# A nanobody against an immunoglobulin V-set domain

The nanobody covered a patch of strands and adjoining loops on an immunoglobulin V-set domain-containing protein from Caniformia, the dog-like carnivores. This surface mixed aromatic rings and aliphatic side chains with basic residues and accessible stretches of backbone.

Target sequence: MGLFLLLSLLLLPSRLQAGRSAECDLNNYGIKQPDRLSAPQGGSIRIPFSFYHGWQLAKDPRVSVALRQTHFHGEIIYNSTQPFIHNDYKNRIAFELSLGQRSGSLQISNLQEKDGNMYFCRIQVETLRCGRKVWQDINGTKLTITPADPSKTQRRSMRTSGLKDNKQSPGWSPSW

Starting nanobody: EVQLVESGGGLVQAGGSLRLSCVASGITIADDAVAWYRQPPGNERDWVATIYQGHQLYADSVKGRFTVSRDNAKNTLYLQMNSLEPEDTATYYCWDDDHDIWGQGTLVTVSS

Modelled complex:
Amino acid sequence: MGLFLLLSLLLLPSRLQAGRSAECDLNNYGIKQPDRLSAPQGGSIRIPFSFYHGWQLAKDPRVSVALRQTHFHGEIIYNSTQPFIHNDYKNRIAFELSLGQRSGSLQISNLQEKDGNMYFCRIQVETLRCGRKVWQDINGTKLTITPADPSKTQRRSMRTSGLKDNKQSPGWSPSW
Amino acid sequence: EVQLVESGGGLVQAGGSLRLSCVASGITIADDAVAWYRQPPGNERDWVATIYQGHQLYADSVKGRFTVSRDNAKNTLYLQMNSLEPEDTATYYCWDDDHDIWGQGTLVTVSS
Repeated sequence: MGLFLLLSLLLLPSRLQAGRSAECDLNNYGIKQPDRLSAPQGGSIRIPFSFYHGWQLAKDPRVSVALRQTHFHGEIIYNSTQPFIHNDYKNRIAFELSLGQRSGSLQISNLQEKDGNMYFCRIQVETLRCGRKVWQDINGTKLTITPADPSKTQRRSMRTSGLKDNKQSPGWSPSW
Repeated sequence: EVQLVESGGGLVQAGGSLRLSCVASGITIADDAVAWYRQPPGNERDWVATIYQGHQLYADSVKGRFTVSRDNAKNTLYLQMNSLEPEDTATYYCWDDDHDIWGQGTLVTVSS
């Protein structure tokens, strides 16, 4: 039994605690989303995001993505797993996520003038050894809503005109 | 019990300075988004400053005059307030966004 074996036994508890503390204290994590996006009223926009972290995830990581509006501490208007969607966005949000590619997107459809706002992605996961972790994009995405495109309205009318040659059903309108 | 406790409020003349402290117990705030809010008399709470991931964010009304900082060893959030104006008179609260916990507030009064 050499001095080396005694030193190893004396240091073992400290090494375990330091290793556990170092993993859970890692601060190399974040979200990236575009600084600015714009889209016309009545259209759709996709807010892409990517994320990074250094934790080992639990077997069931229960990944949750939320969207905040207006400012960093703003109201949550969408949560993927609770689930929750604010009434003003009802039936207008679609969500996609790839854990393997550490990326996803939130789509807002049927855009309204009041949707012009700041938007912040917020992610929550369960880690294997460090509990629940939550983090958020700092800068957010400024969404600007532009006026509806008159040429899209005209193209819809032209499609409606072409469909009006269809005599198939009374009361059906192809202009929807 | 989980608590945030503010201190350092008081009466100060315009142009003066104060340092507010917010001590957390029952939670660790080191990795959290933590913020200062203020509620002027008869008004709603307004955001003042946030510290998150080594970034400091400020409301436009306090930029260049207020500094938010955090001491992780003491589990404490600070607000250094300089060049105080009567409009800064309010009850100041700390808030942990990750845990959704508010302090009880500390009153700051700035006299002209």

All structures were computed, and every statement about binding is a prediction drawn from a modeled interface, not a measurement. Residues are numbered sequentially along each chain, without an antibody numbering scheme.

In the starting complex, the target's His73 lay among the nanobody's Ala35, Trp47, Thr50, Trp95 and Asp97. The neighboring target residue, Phe72, met Ala33 of CDR1 and Tyr52 and Leu57 of CDR2. That second loop also reached the target's Tyr29, Gln136 and Ile138, while Asp97 in CDR3 paired with its Arg68 and Arg122. Each mutant was compared with its parent, the best design up to that point.

## The arginine pair and the Tyr29 edge

D97S was predicted to impair binding. The nanobody's Asp97 had formed salt bridges with the target's Arg68 and Arg122, besides hydrogen bonding to His73 and resting against it. Serine kept the histidine contacts but had no charge to offer the arginines, which probably accounted for the decline. Elsewhere, the nanobody's Ala35 left His73, and its Gln53 lost a hydrogen bond to the backbone of Tyr29. The starting design remained the parent.

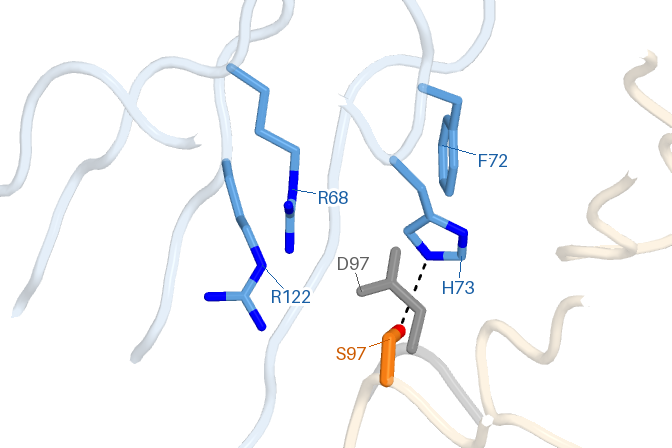
D97S beside the target's Arg68, Phe72, His73 and Arg122, with the old side chain in gray, the new one in orange and target residues in blue. The close-ups each come from a single predicted structure, whose polar contacts are dashed; the text goes by what most predictions agree on, which may be fewer bonds.

D31F, in CDR1, was expected to enhance affinity. Asp31 had only grazed the target's Cys24, Tyr29 and Lys133. Phenylalanine lay against Asn27 and Tyr29, and its backbone made a hydrogen bond to Tyr29. A broad ring plausibly covered this edge better than a small carboxylate that prefers water. Over in CDR3, Asp98 gained contact with the target's Val134 and a backbone hydrogen bond to Arg132. This mutant became the parent.

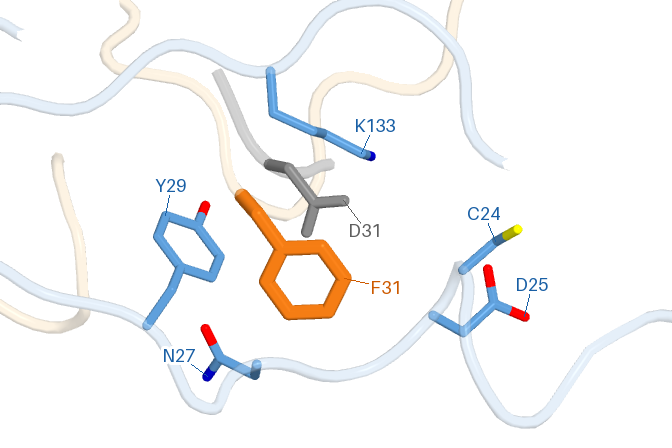
D31F with the target's Cys24, Asp25, Asn27, Tyr29 and Lys133.

With D97N, computed binding went down sharply. In the parent, Asp97 held both arginines and His73, and also made a backbone hydrogen bond to Arg122. Asparagine is almost the same size but neutral, and the mutant could not be placed on the target with confidence. There were thus no new contacts to inspect, although the comparison suggested that shape alone was insufficient here.

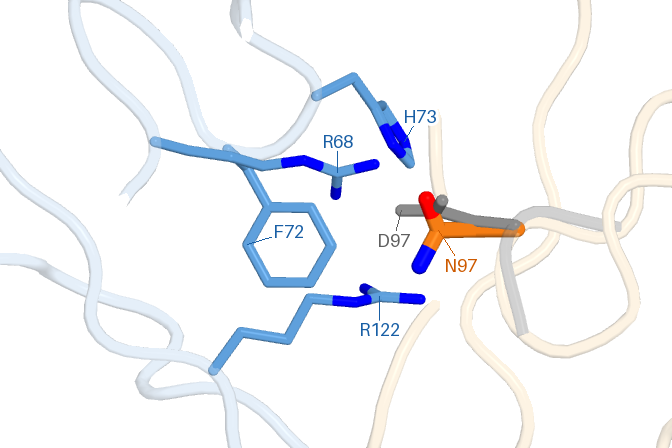
D97N, overlaid on the parent's pose, with the target's Arg68, Phe72, His73 and Arg122.

F31P+D98Y was predicted to destabilize the complex severely. Proline made no persistent contact where Phe31 had engaged the target's Asn27 and Tyr29, and the nearby Gln53 lost its hydrogen bond to the Tyr29 backbone. Tyr98, by contrast, still touched Val134, and it both lay against Arg132 and hydrogen bonded to it. Losses at the Tyr29 edge may have outweighed the CDR3 contacts, but neither substitution was tested alone. Both were discarded.

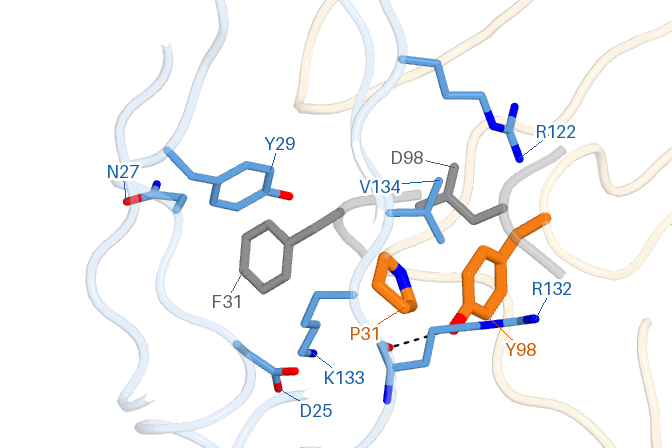
F31P+D98Y with the target's Asp25, Asn27, Tyr29, Arg122, Arg132, Lys133 and Val134.

D97L was expected to reduce affinity greatly, and it yielded no reliable pose. Leucine branches much as aspartate does, but its hydrocarbon side chain can neither pair with the target's arginines nor hydrogen bond to His73. Covering those groups without a polar partner would presumably be costly. The parent kept Asp97.

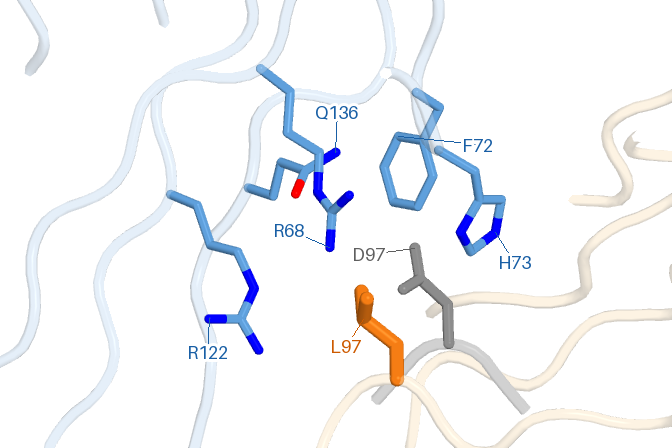
D97L with the target's Arg68, Phe72, His73, Arg122 and Gln136.

## Around Phe72 and His73

W95P scored far below the parent in predicted binding. The large indole of Trp95 in CDR3 had rested on the target's His73, whereas proline found no lasting contact. The nanobody's Phe31 also lost its contact with Asn27 and its hydrogen bond to Tyr29, and Asp98 lost its hydrogen bond to Arg132. Proline removes the aromatic surface and constrains the backbone, and either effect could have disturbed the fit.

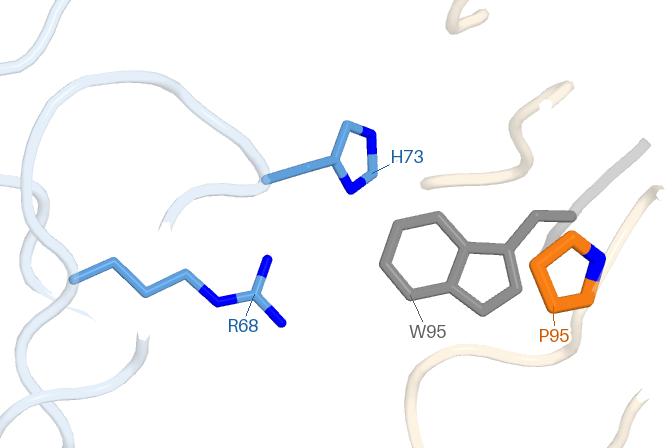
W95P with the target's Arg68 and His73.

For Y52W+W95L, computed binding fell steeply. Tyr52 in CDR2 had lain against the target's Phe72 and Ile138 while hydrogen bonding to the backbone of Gln136. Tryptophan, which lacks the hydroxyl, kept only the packing, and Leu95 scarcely reached His73. The nanobody shifted on the target, and its Asp98 lost the hydrogen bond to Arg132. The result fitted a need for a large ring at position 95, but the blame could not be divided between the substitutions. Neither was kept.

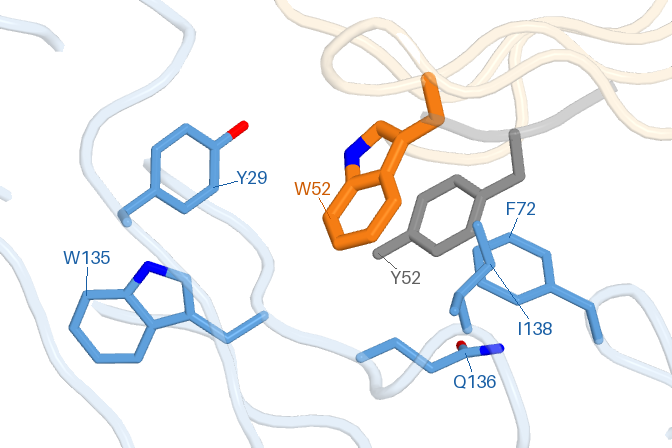
The Y52W substitution with the target's Tyr29, Phe72, Trp135, Gln136 and Ile138.

Y52G was predicted to impair binding badly. Glycine left no side chain to span the target's Phe72 and Ile138 or to reach the Gln136 backbone, and no dependable pose emerged. The tyrosine ring seemed to supply important nonpolar surface, though the extra flexibility of glycine might also have unsettled CDR2.

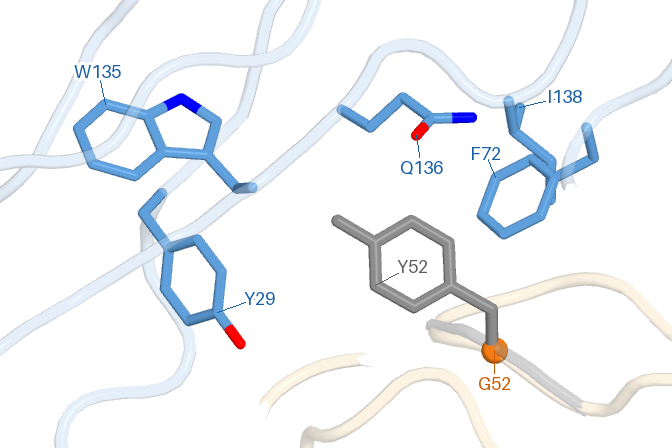
Y52G, overlaid on the parent's pose, with the target's Tyr29, Phe72, Trp135, Gln136 and Ile138.

## Facing Arg68 and Arg122

D97Q was expected to reduce affinity by a wide margin. Glutamine touched the target's Arg68 and preserved both the packing and the hydrogen bond with His73, while the nanobody's Thr50 gained contact with Phe72. The salt bridges were gone, however, as was the backbone hydrogen bond to Arg122. Reaching an arginine was apparently no substitute for balancing its charge.

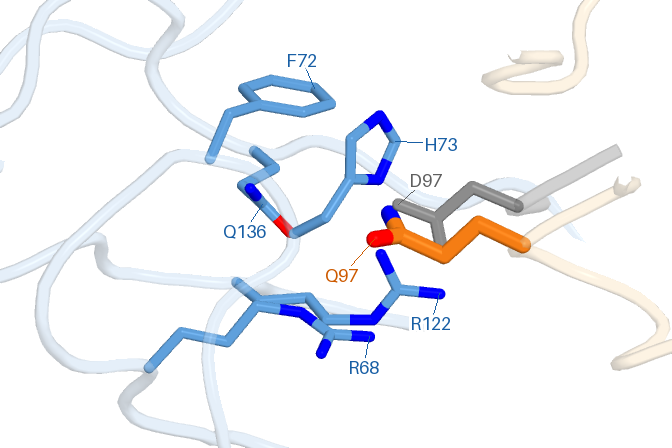
D97Q with the target's Arg68, Phe72, His73, Arg122 and Gln136.

D97S, this time in the Phe31 parent, sent computed binding far down. In the starting design serine had at least held His73. Here it kept none of the aspartate's contacts consistently, and the neighboring Asp98 came away from the target's Val134. The same substitution thus carried a larger predicted penalty in a different background, and D31F alone remained the parent.

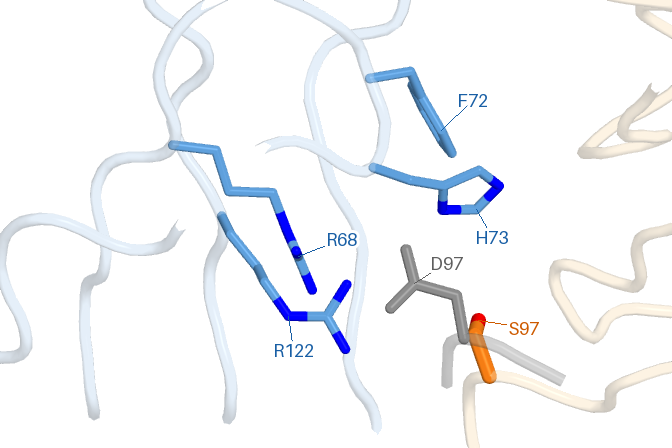
D97S in the Phe31 parent, with the target's Arg68, Phe72, His73 and Arg122.

## CDR2 and the neighboring CDR3 contacts

Q53K was predicted to stabilize the complex. In the parent, Gln53 of CDR2 made only a hydrogen bond to the backbone of the target's Tyr29. Lysine retained that bond and also lay against the tyrosine, an arrangement that would suit a long aliphatic stem ending in a hydrogen bond donor. The nanobody's Trp47 gained contact with His71 and its Thr50 with Phe72, while Ala35 left His73, so the benefit may not have been purely local. D31F+Q53K became the parent.

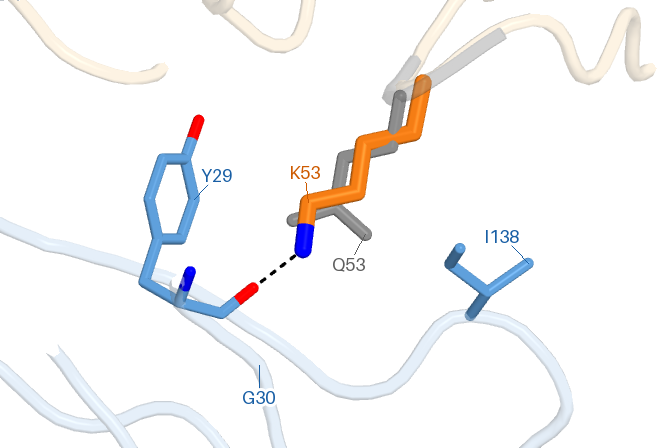
Q53K with the target's Tyr29, Gly30 and Ile138.

D97N in this new parent was expected to reduce affinity drastically. Once again, replacing the carboxylate that bridged the target's Arg68 and Arg122 with an amide left the pose uncertain. Lys53 evidently could not compensate.

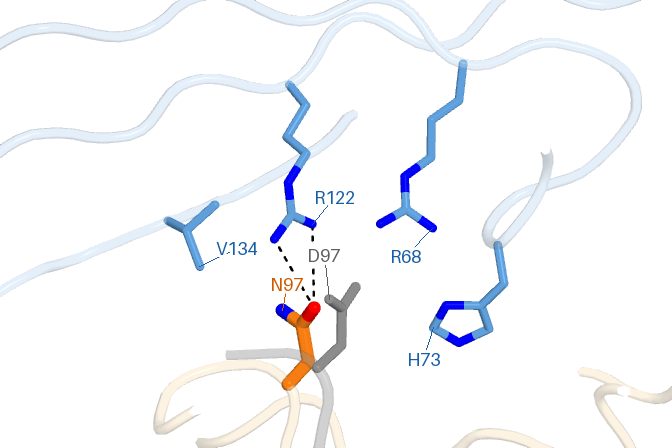
D97N in the Lys53 parent, with the target's Arg68, His73, Arg122 and Val134.

Y52G in the same background scored well below the parent, with a large predicted loss and no trustworthy pose. Here Tyr52 had contacted the target's Phe72 and Ile138 without the hydrogen bond to Gln136. Its removal was still costly, suggesting that the ring mattered apart from that bond. The tyrosine stayed.

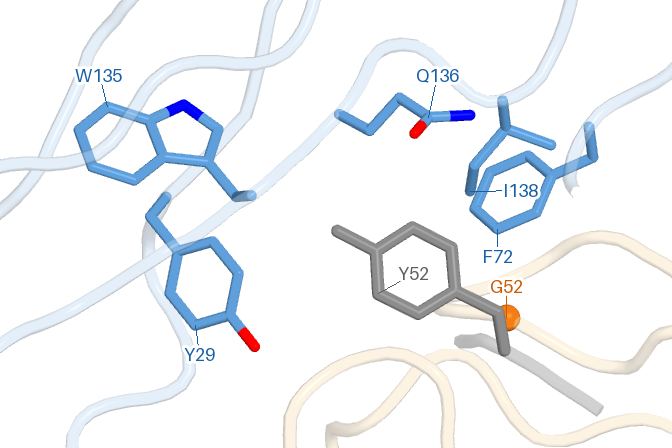
Y52G in the Lys53 parent, with the target's Tyr29, Phe72, Trp135, Gln136 and Ile138.

## The strand from Arg132 to Val134

With D97E+D98P, computed binding went up. Glutamate, one methylene longer than aspartate, kept the salt bridges to the target's Arg68 and Arg122 and the contacts with His73, though not the backbone hydrogen bond to Arg122. Asp98 had touched only Val134 in this parent. Proline lay against both Val134 and Arg132 and made a backbone hydrogen bond to the latter, perhaps while stiffening CDR3 in a suitable shape.

The other loops adjusted too. The nanobody's Asp32 gained contact with Leu26, and its Tyr52 and Lys53 formed hydrogen bonds to the backbones of Val134 and Leu26, respectively. Phe31 gave up its contacts with the target's Asp25, Asn27 and Tyr29. Neither substitution could be credited separately, and both were carried forward.

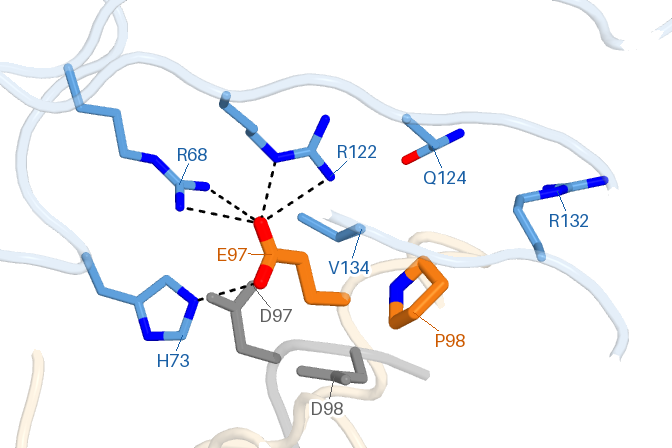
D97E+D98P with the target's Arg68, His73, Arg122, Gln124, Arg132 and Val134.

D32N was predicted to destabilize the complex greatly. Asp32 in CDR1 had rested against the target's Leu26 and formed a salt bridge with Lys133, but asparagine made no sustained contact. In CDR2, Tyr52 and Lys53 lost their newly acquired hydrogen bonds, and Leu57 left the target's Ile138. The charge pair may therefore have helped to seat both loops. Asp32 was retained.

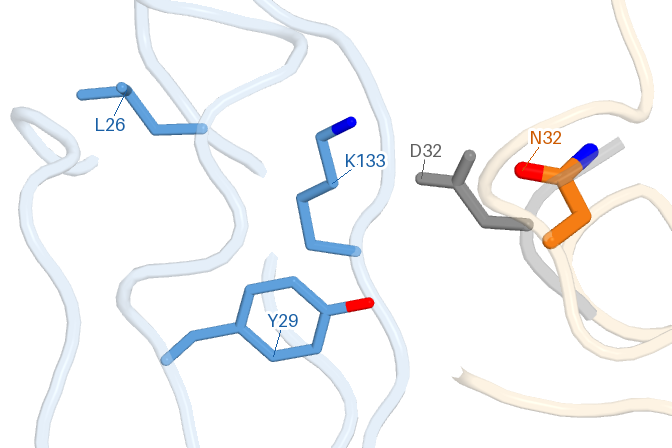
D32N with the target's Leu26, Tyr29 and Lys133.

## What the surface favored

The best design was D31F+Q53K+D97E+D98P. Its interface was modeled with confidence, and its predicted binding was far above that of the starting nanobody.

Final nanobody: EVQLVESGGGLVQAGGSLRLSCVASGITIAFDAVAWYRQPPGNERDWVATIYKGHQLYADSVKGRFTVSRDNAKNTLYLQMNSLEPEDTATYYCWDEPHDIWGQGTLVTVSS

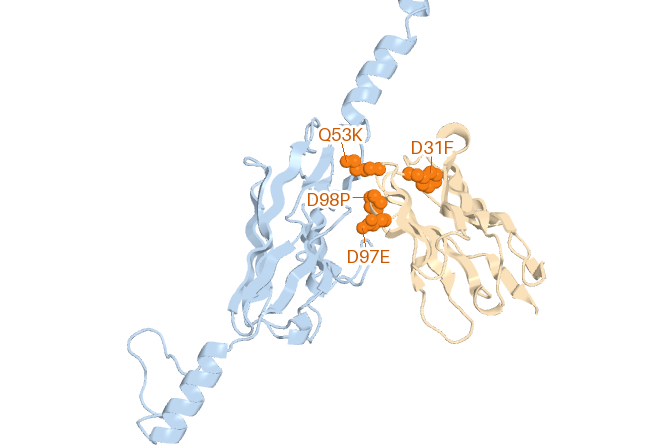
The final complex, with the target in pale blue, the nanobody in pale orange and the side chains that differ from the start as orange spheres.

The predictions favored acidic side chains opposite the target's basic residues: aspartate or glutamate at nanobody position 97 for Arg68 and Arg122, and aspartate at 32 for Lys133. They also favored aromatic packing, with Trp95 on the target's His73 and Tyr52 across Phe72 and Ile138. The nanobody's Trp47, Thr50, His55 and Leu57 completed this region but were never varied.

At the edges, the models preferred Lys53, which reached the target's backbone at Leu26 and Tyr29, and Pro98 against Arg132 and Val134, tested only together with Glu97. Phe31 improved predicted binding when introduced but was no longer a main contact in the final complex.

The changes the predictions argued against most clearly were neutral residues at 97 or 32, even closely matched amides, and loss of the aromatic side chain at 52 or 95.